# Substitutions in a minibinder against an Aerococcus HicB antitoxin

The starting design was a 69-residue minibinder that rested its first and third helices against the target, a type II toxin-antitoxin system HicB family antitoxin from Aerococcus.

Target sequence: MKKSYPALFYFDKEFDGYFISFPDLNDGATQGESISDALYMASEYLGIVLGDALESNKKIPQPSNINDLSLVENYPYKEDINWQDDYDMEKSFISMVVTDVSEYLNLDELVDVTVSIPVWAESLAEGDGFDLSKLLTEAISNKHSNI

Starting design: MKISWHSLRKMVAEQIEKFAKGDASEEELEDLIDILENVDVAEEDVEKVKYMKRIAEFQLRFLKRKEKQ

Modelled complex:
């Protein structure tokens, strides 16, 4: 279940690294030490937030169009006077961040469901040693990602 | 005894929500960081717990900087 959201990456001069904000996640915030590390941290943050939202039946907001975002206009704490002094705007950027939300979901809380499948499908699954629960879970995850 | 990273993820997600609302406290973040430092998790989960701890550490540093302003 792969999801993509735009994030704002501000190079923080004091921390010598990136302050990361997701405008669509209620101004969610994290930090990274380099561009590569910041992208990884953003992906981890996104997965944690979306995984929790799915398991809690919270609404998942639609991602913003990255082309509508601006580092200046979309800074989460614009009320802070002279906030731009904390950042090197030349090193700051906007990027799409992708995560696989299924990696953040609880696999240990199981429920039993009863399904009916054709006899030929059950025979194939048994003959090939397929785990029906795992296969069904993967199919659901893949369907959700294609919405 | 090993602990599921998922239980830790729920704690971190709750802390993220508090931070977003402006309700985060330094004491709660310090406690969360201590938990994340001392948990015994499965080998495949060590990296995810490491990233969770870094999120909490960022939030603590951010709050401390805001107090000095």
């Amino acid at each position: 279940m792969k999801k993509s959201y735009p994030a704002l990456f501000y190079f923080d001069k004091e921390f010598d690294g990136y302050f990361i904000s997701f405008p669509d996640l209620n101004d969610g915030a994290t930090q990274g030490e380099s561009i590569s590390d910041a992208l990884y941290m953003a992906s981890e943050y996104l997965g944690i937030v979306l995984g929790d939202a799915l398991e809690s039946n919270k609404k998942i907001p639609q991602p913003s169009n990255i082309n509508d975002l601006s580092l200046v206009e979309n800074y989460p704490y614009k009320e802070d006077i002279n906030w731009q002094d904390d950042y090197d705007m030349e090193k700051s950027f906007i990027s799409m961040v992708v995560t696989d939300v299924s990696e953040y979901l609880n696999l240990d809380e199981l429920v039993d469901v009863t399904v009916s499948i054709p006899v030929w499908a059950e025979s194939l699954a048994e003959g090939d040693g397929f785990d029906l629960s795992k296969l069904l879970t993967e199919a659901i995850s893949n369907k959700h990602s294609n919405i | 005894m090993k602990i599921s990273w998922h239980s830790l993820r729920k704690m971190v997600a709750e802390q993220i929500e508090k931070f977003a609302k402006g309700d985060a406290s330094e004491e709660e973040l310090e406690d969360l960081i201590d938990i994340l430092e001392n948990v015994d998790v499965a080998e495949e989960d060590v990296e995810k717990v490491k990233y969770m701890k870094r999120i909490a550490e960022f939030q603590l540093r951010f709050l401390k900087r805001k107090e000095k302003q």

Binder helix 1 lay along the target helix bearing Y45, I48, V49, D52 and E55, and also reached target Y104. Binder helix 3 ran from target D37, M41 and E44, across the strand at A29 to Q31, toward target F15 and Y77. All structures and binding changes described here were predicted by a computational model, not observed in experiments.

## Step 1: R9H+K66N

R9H+K66N made the design less likely to bind, by the model. In helix 1, R9 had lain against target I48, D52 and Y104 and formed salt bridges with D52 and E55, whereas the shorter, mostly neutral histidine reached only Y104. In helix 3, N66 lost the lysine's salt bridge to target D80. Either loss could have mattered, and the starting design stayed.

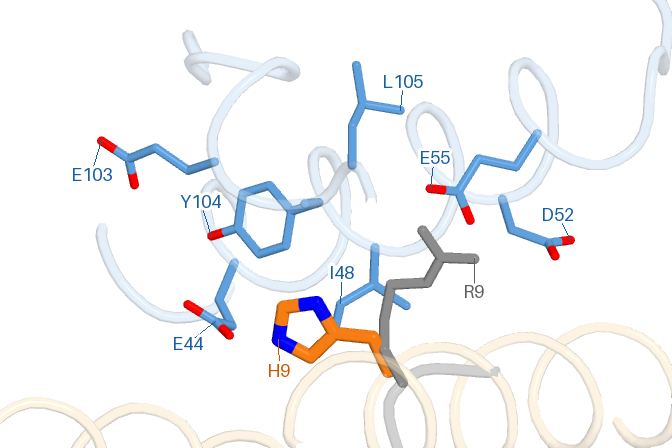
R9H beside target I48, D52, E55 and Y104, with the old side chain gray, the new one orange and target residues blue. Dashes in these pictures mark polar contacts in a single prediction; the discussion ignores those that don't recur across predictions.

## Step 2: E17K+R65L

E17K+R65L was computed to be unfavorable and was dropped. The charge reversal in helix 1 traded a salt bridge with target K58 for one with D52, leaving like charges close at K58. Near the end of helix 3, leucine gave up the arginine's pairing with target D12 and E14 and its contact with F15. Poorer charge matching at either site was a plausible cause.

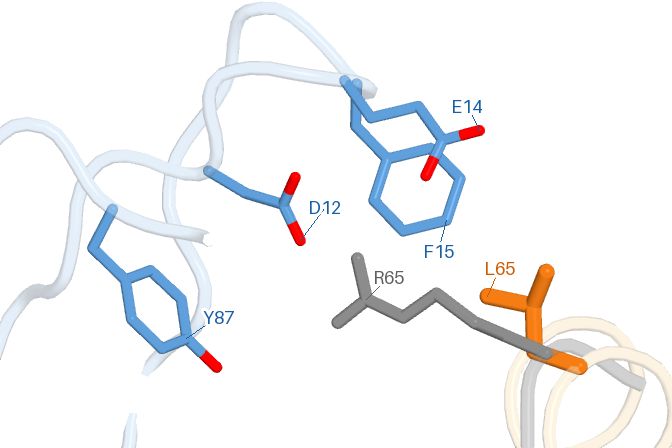
R65L with target D12, E14, F15 and Y87.

## Step 3: W5Y

With W5Y, the design was about as likely to bind, by the model, so tryptophan stayed. The smaller ring in helix 1 only grazed target Y104, where tryptophan had packed. Meanwhile, binder K10 took over the salt bridge to target D52 from R9, and binder V12 met target I48, which may have offset the looser aromatic contact.

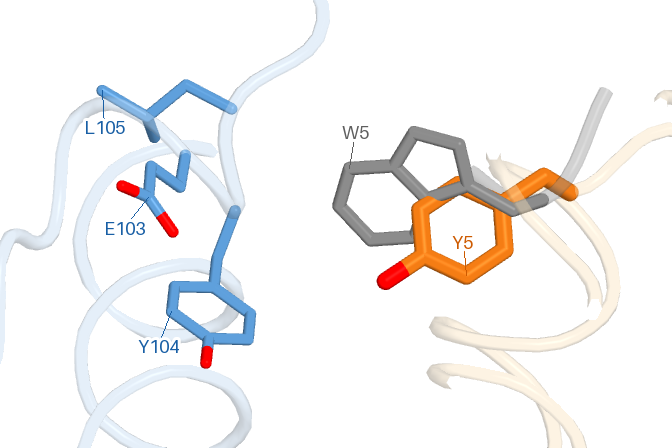
W5Y next to target E103, Y104 and L105.

## Step 4: F58S

F58S was computed to be roughly neutral and was not kept. The phenylalanine in helix 3 had covered target F19, A29, T30 and Q31, while serine held on to just T30 and Q31. That such a small, polar residue was tolerated suggested that the ring was dispensable in this background.

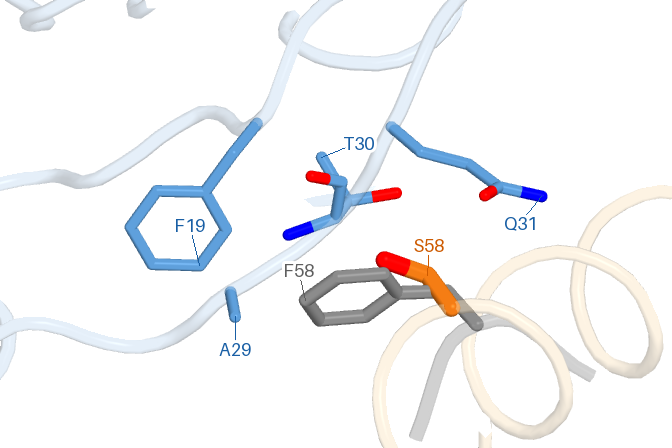
F58S facing target F19, A29, T30 and Q31.

## Step 5: F58V+F62A

By the model, F58V+F62A was less likely to bind than the starting design, which was retained. V58 touched the same target residues as phenylalanine had. One turn along helix 3, A62 kept target Y77 but lost F19, and binder R65 came off target F15. Thinner hydrophobic cover over this aromatic patch may have been the cost, though neither substitution was tested alone.

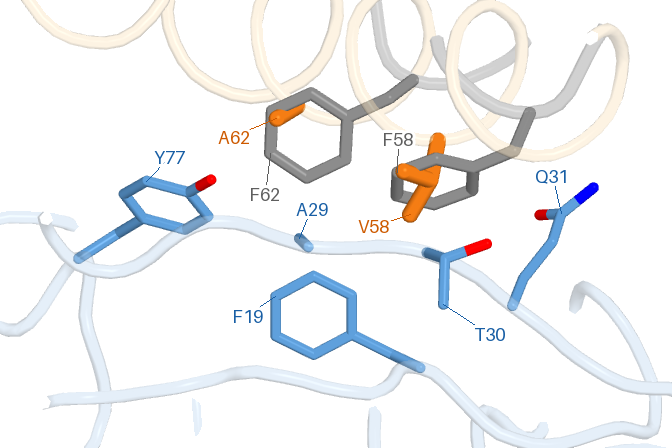
F58V+F62A among target F19, A29, T30, Q31 and Y77.

## Step 6: R9P+A13F

R9P+A13F was computed to be strongly unfavorable and was discarded. Proline erased the arginine's network with target D52, E55 and Y104, and hardly reached I48. F13 packed against target V49 and D52, but binder I16 lost V49 and binder W5 lost Y104. Proline lacks a backbone NH and could have distorted helix 1, while the bulky ring may have displaced its neighbors.

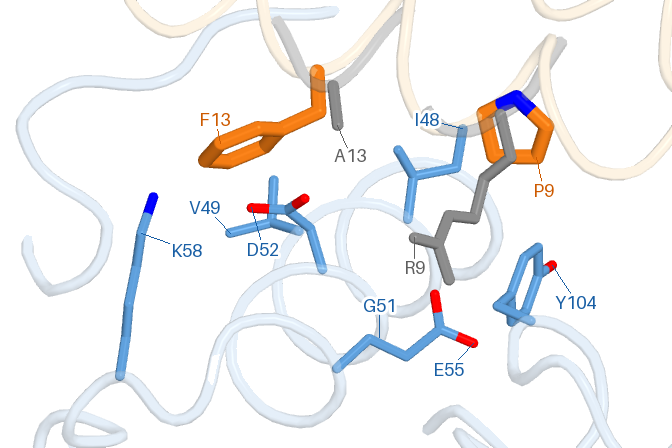
R9P+A13F with target I48, V49, D52, E55 and Y104.

## Step 7: I55R

I55R left the design less likely to bind, by the model, and isoleucine stayed. This helix 3 residue had rested on target Y45, but arginine lay against T30 instead. Binder V12, I16 and M52 all picked up target I48 without making up the difference. The Y45 ring seemed better served by a hydrophobic partner than by a long, charged one.

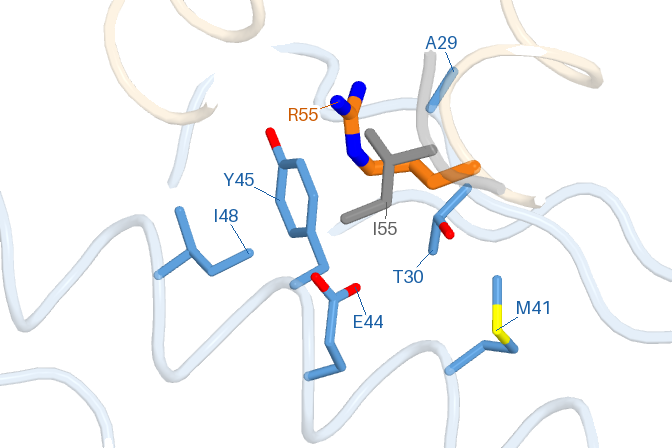
I55R near target T30, M41, Y45 and I48.

## Step 8: H6P+K48H

The computed effect of H6P+K48H was about neutral, so neither was carried forward here. Proline in helix 1 kept target N106 but lost the hydrogen bond and packing with E55. In helix 3, K48 had only brushed target E103, whereas histidine hydrogen-bonded to target E44 and packed against E44 and Y104. A gain at one site may have canceled a loss at the other.

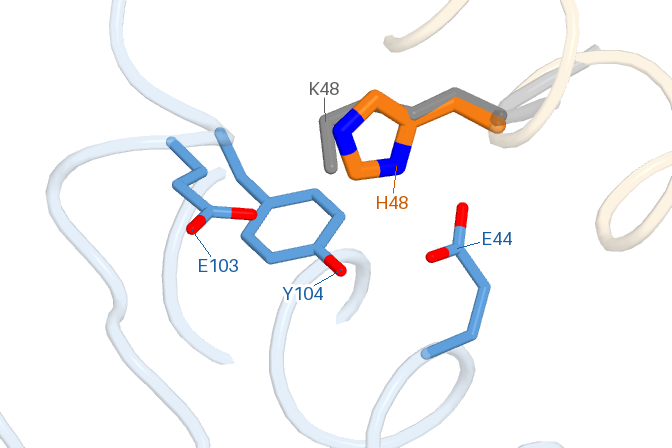
K48H alongside target E44, E103 and Y104.

## Step 9: Y51L

Y51L made binding neither clearly more nor less likely, by the model, and was set aside. Leucine in helix 3 stayed against target E44 and exchanged M41 for Y40. This face of the target helix apparently accepted an aliphatic side chain about as readily as an aromatic one.

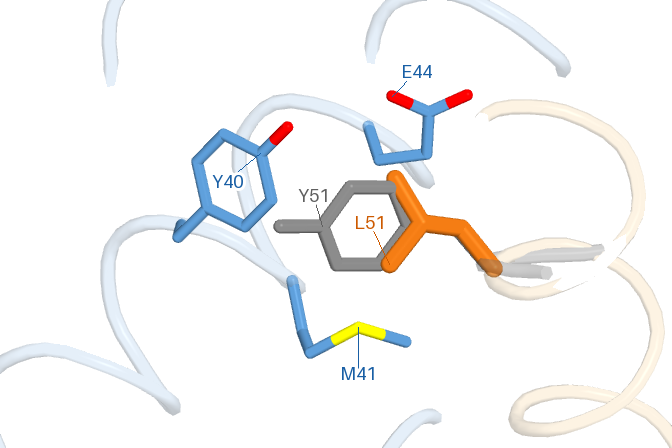
Y51L opposite target Y40, M41 and E44.

## Step 10: A13Y+R54F

A13Y+R54F was much less likely to bind, by the model, so the starting design remained. Y13 added contact with target V49 and a hydrogen bond to K58. In helix 3, F54 still lay on target M41 but could not replace the arginine's salt bridge with D37. That lost charge pair, or crowding where the small A13 had sat, could have outweighed the new contacts.

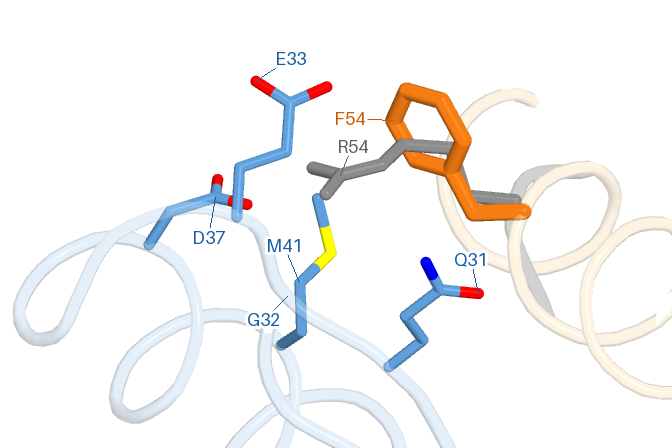
R54F with target Q31, E33, D37 and M41.

## Step 11: A20L+Y51K

A20L+Y51K was computed to be favorable and became the best design so far. In helix 1, alanine had just skimmed target N26, and leucine extended that faint contact over L25 to G28 and Y45. K51 kept the tyrosine's packing against target M41 and E44 while bringing a positive charge near the glutamate. Binder V12 gained target I48, and binder R65 lost F15. Charge matching or better filling may have helped, but the contacts gave no clear explanation.

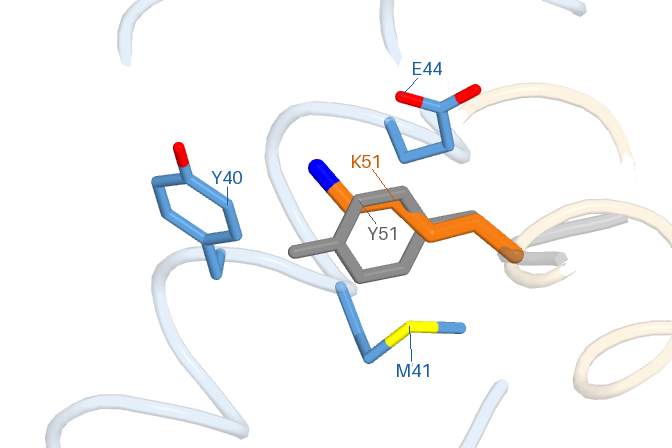
Y51K beside target Y40, M41 and E44.

## Step 12: I16L+F58L

Adding I16L+F58L made the design far less likely to bind, by the model, and the pair was rejected. L16 in helix 1 held target Y45 but lost V49, and binder V12 slipped off target I48. L58 kept the same partners as phenylalanine. Since serine had been tolerated at binder position 58, suspicion fell on the altered branching at position 16, although that change was never isolated.

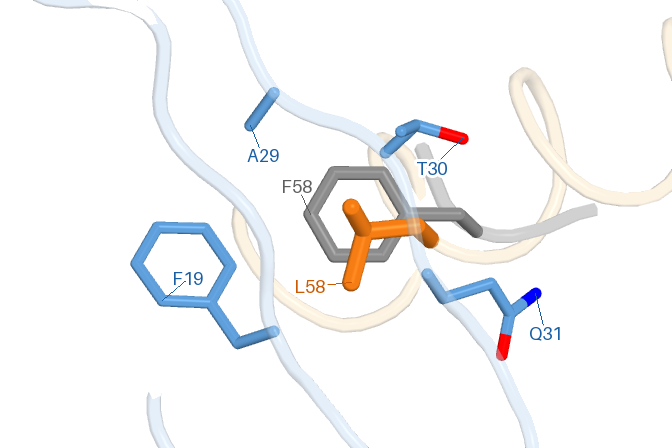
F58L against target F19, A29, T30 and Q31.

## Step 13: K48H

On its own, K48H was computed to be favorable, and it joined A20L+Y51K. In this background, lysine had hydrogen-bonded to the backbone of target E103, while histidine bonded to E44 and leaned on Y104. Binder H6 also shifted from target E55 to the E103 to L105 segment. The compact, polar ring seemed to suit the space beside E44. Step 8 had differed in both background and the accompanying proline, either of which might have hidden the benefit.

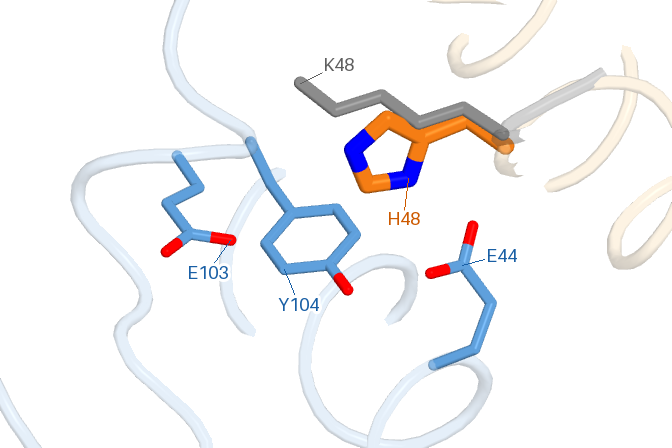
K48H with target E44, E103 and Y104.

## Step 14: W5F+K51R

W5F+K51R was more likely to bind, by the model, and took over as the best design so far. F5 stayed on target Y104 but no longer reached E103. Like lysine, R51 packed against target Y40, M41 and E44 and formed a salt bridge with E44. Binder H6 and H48 both lost their packing on target Y104. These contacts did not explain the gain, and neither substitution could be credited separately.

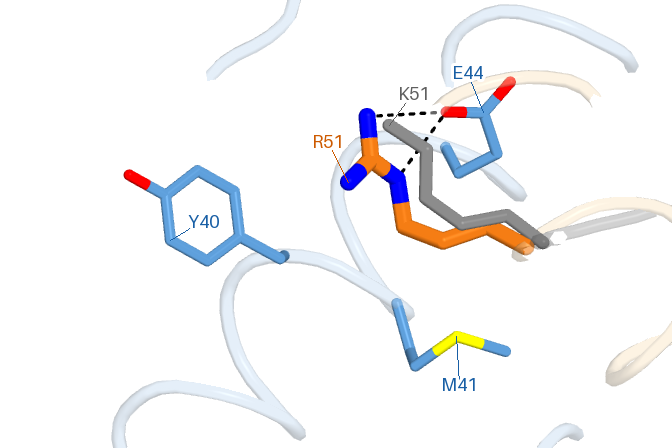
K51R facing target Y40, M41 and E44.

## Step 15: R9K

R9K came out computationally about neutral, and arginine was retained. Lysine preserved the packing against target I48 and Y104 and the salt bridge with E55. It lost contact with D52, and its hydrogen bond went to the backbone of target Y104 instead of G51. A long, positively charged side chain of either kind appeared to serve here.

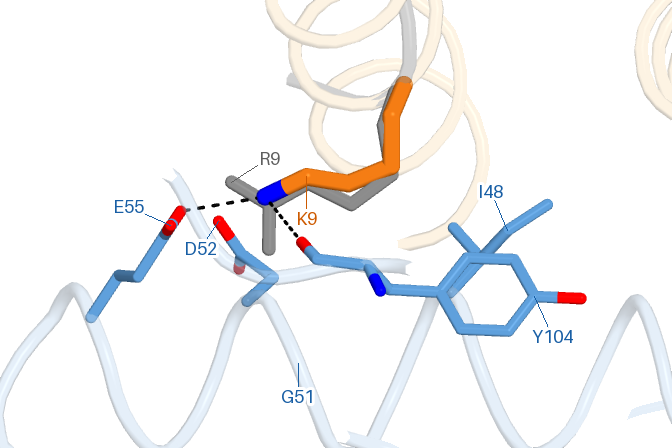
R9K among target I48, G51, D52, E55 and Y104.

## Step 16: R54W+F58G

The pair R54W+F58G was computed to be highly unfavorable and went no further. Tryptophan spread over target F15, Q31, E33 and M41 but forfeited the D37 salt bridge. Glycine left only a trace of contact with target Q31 and may have loosened helix 3. Farther away, binder F5 lost target Y104 and binder R9 lost its pairing with E55. As in step 10, a large setback accompanied the removal of R54, but another substitution clouded the cause.

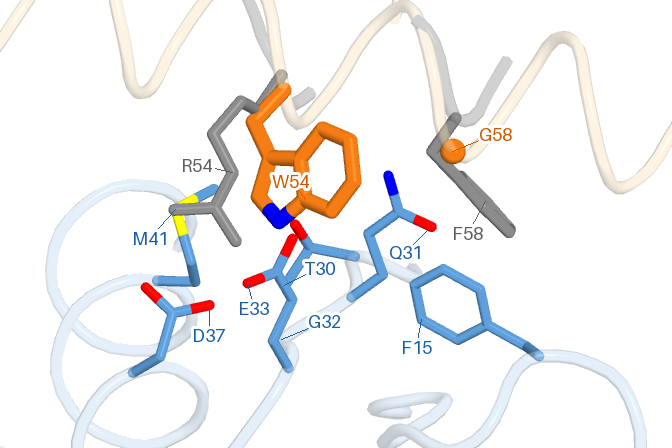
R54W+F58G near target F15, Q31, E33, D37 and M41.

## Step 17: H6F+K10N

With H6F+K10N, binding became less likely, by the model, and the best design so far stood. F6 added target Y104 and L105 to the histidine's contact with N106. K10 had lacked a steady partner, and asparagine scarcely met target D52. The contacts did not account for the decline, though removing a positive charge near an acidic surface might have contributed.

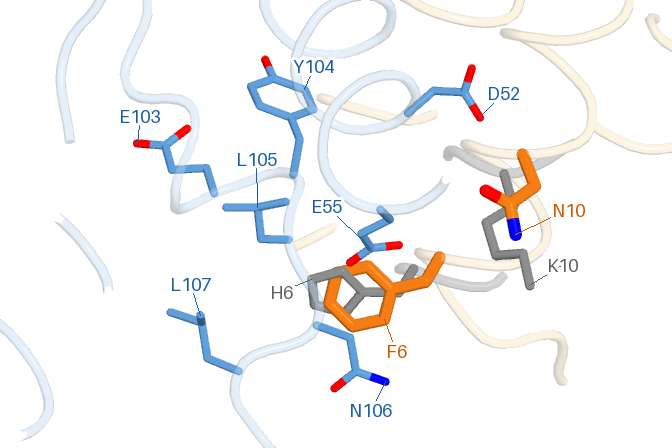
H6F+K10N with target D52, E55, Y104, L105 and N106.

## Step 18: K10R+I55W

K10R+I55W was computed to be neither favorable nor unfavorable and was not adopted. R10 made only glancing contact with target E55. W55 kept target Y45, added packing on T30 and hydrogen-bonded to the backbone of A29. Unlike arginine in step 7, it preserved hydrophobic contact with Y45, which may be why its bulk was tolerated.

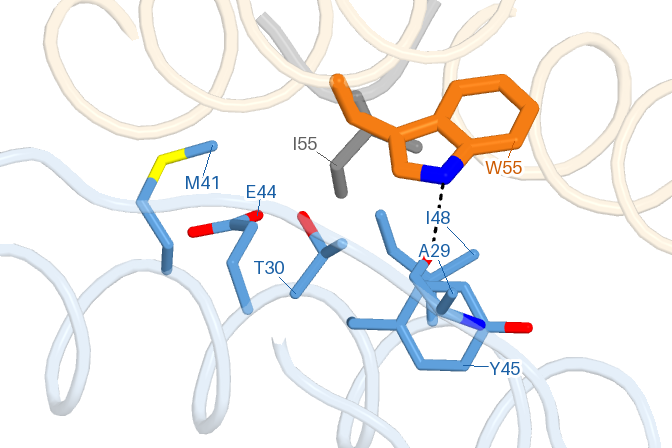
I55W beside target A29, T30, M41 and Y45.

## The final design and what the target wants

The best design overall came from step 14 and carried W5F+A20L+K48H+Y51R relative to the start. By the model, it was far more likely to bind than the starting design, and its interface was predicted with confidence.

Final design: MKISFHSLRKMVAEQIEKFLKGDASEEELEDLIDILENVDVAEEDVEHVKRMKRIAEFQLRFLKRKEKQ

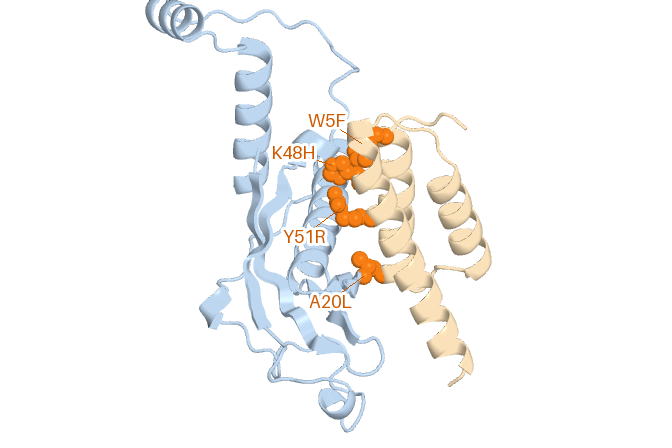
The whole final complex, with the target pale blue, the binder pale orange and side chains that differ from the start as orange spheres.

The predictions favored a hydrophobic center, with binder V12, I16, M52 and I55 covering target Y45, I48 and V49. Around it, they favored long, basic side chains facing the target's acids: binder R9 (or lysine) at E55, R51 at E44 and R54 at D37. Histidine at binder position 48, hydrogen-bonded to target E44, was the only substitution computed to help on its own. Binder F5 on target Y104 and the lightly engaged L20 each arrived as part of a favorable pair. Binder F58 and F62 covered the target strand and Y77, although position 58 tolerated serine in the starting design.

The predictions argued against arginine at binder position 55. With less certainty, because the substitutions came in pairs, they also disfavored losing the positive charge at binder positions 9 or 54, placing large aromatics at 13, swapping isoleucine for leucine at 16, and putting proline at 9 or glycine at 58. Variants that added bulky contacts while giving up the salt bridges of R9 or R54 were consistently computed to be much less likely to bind.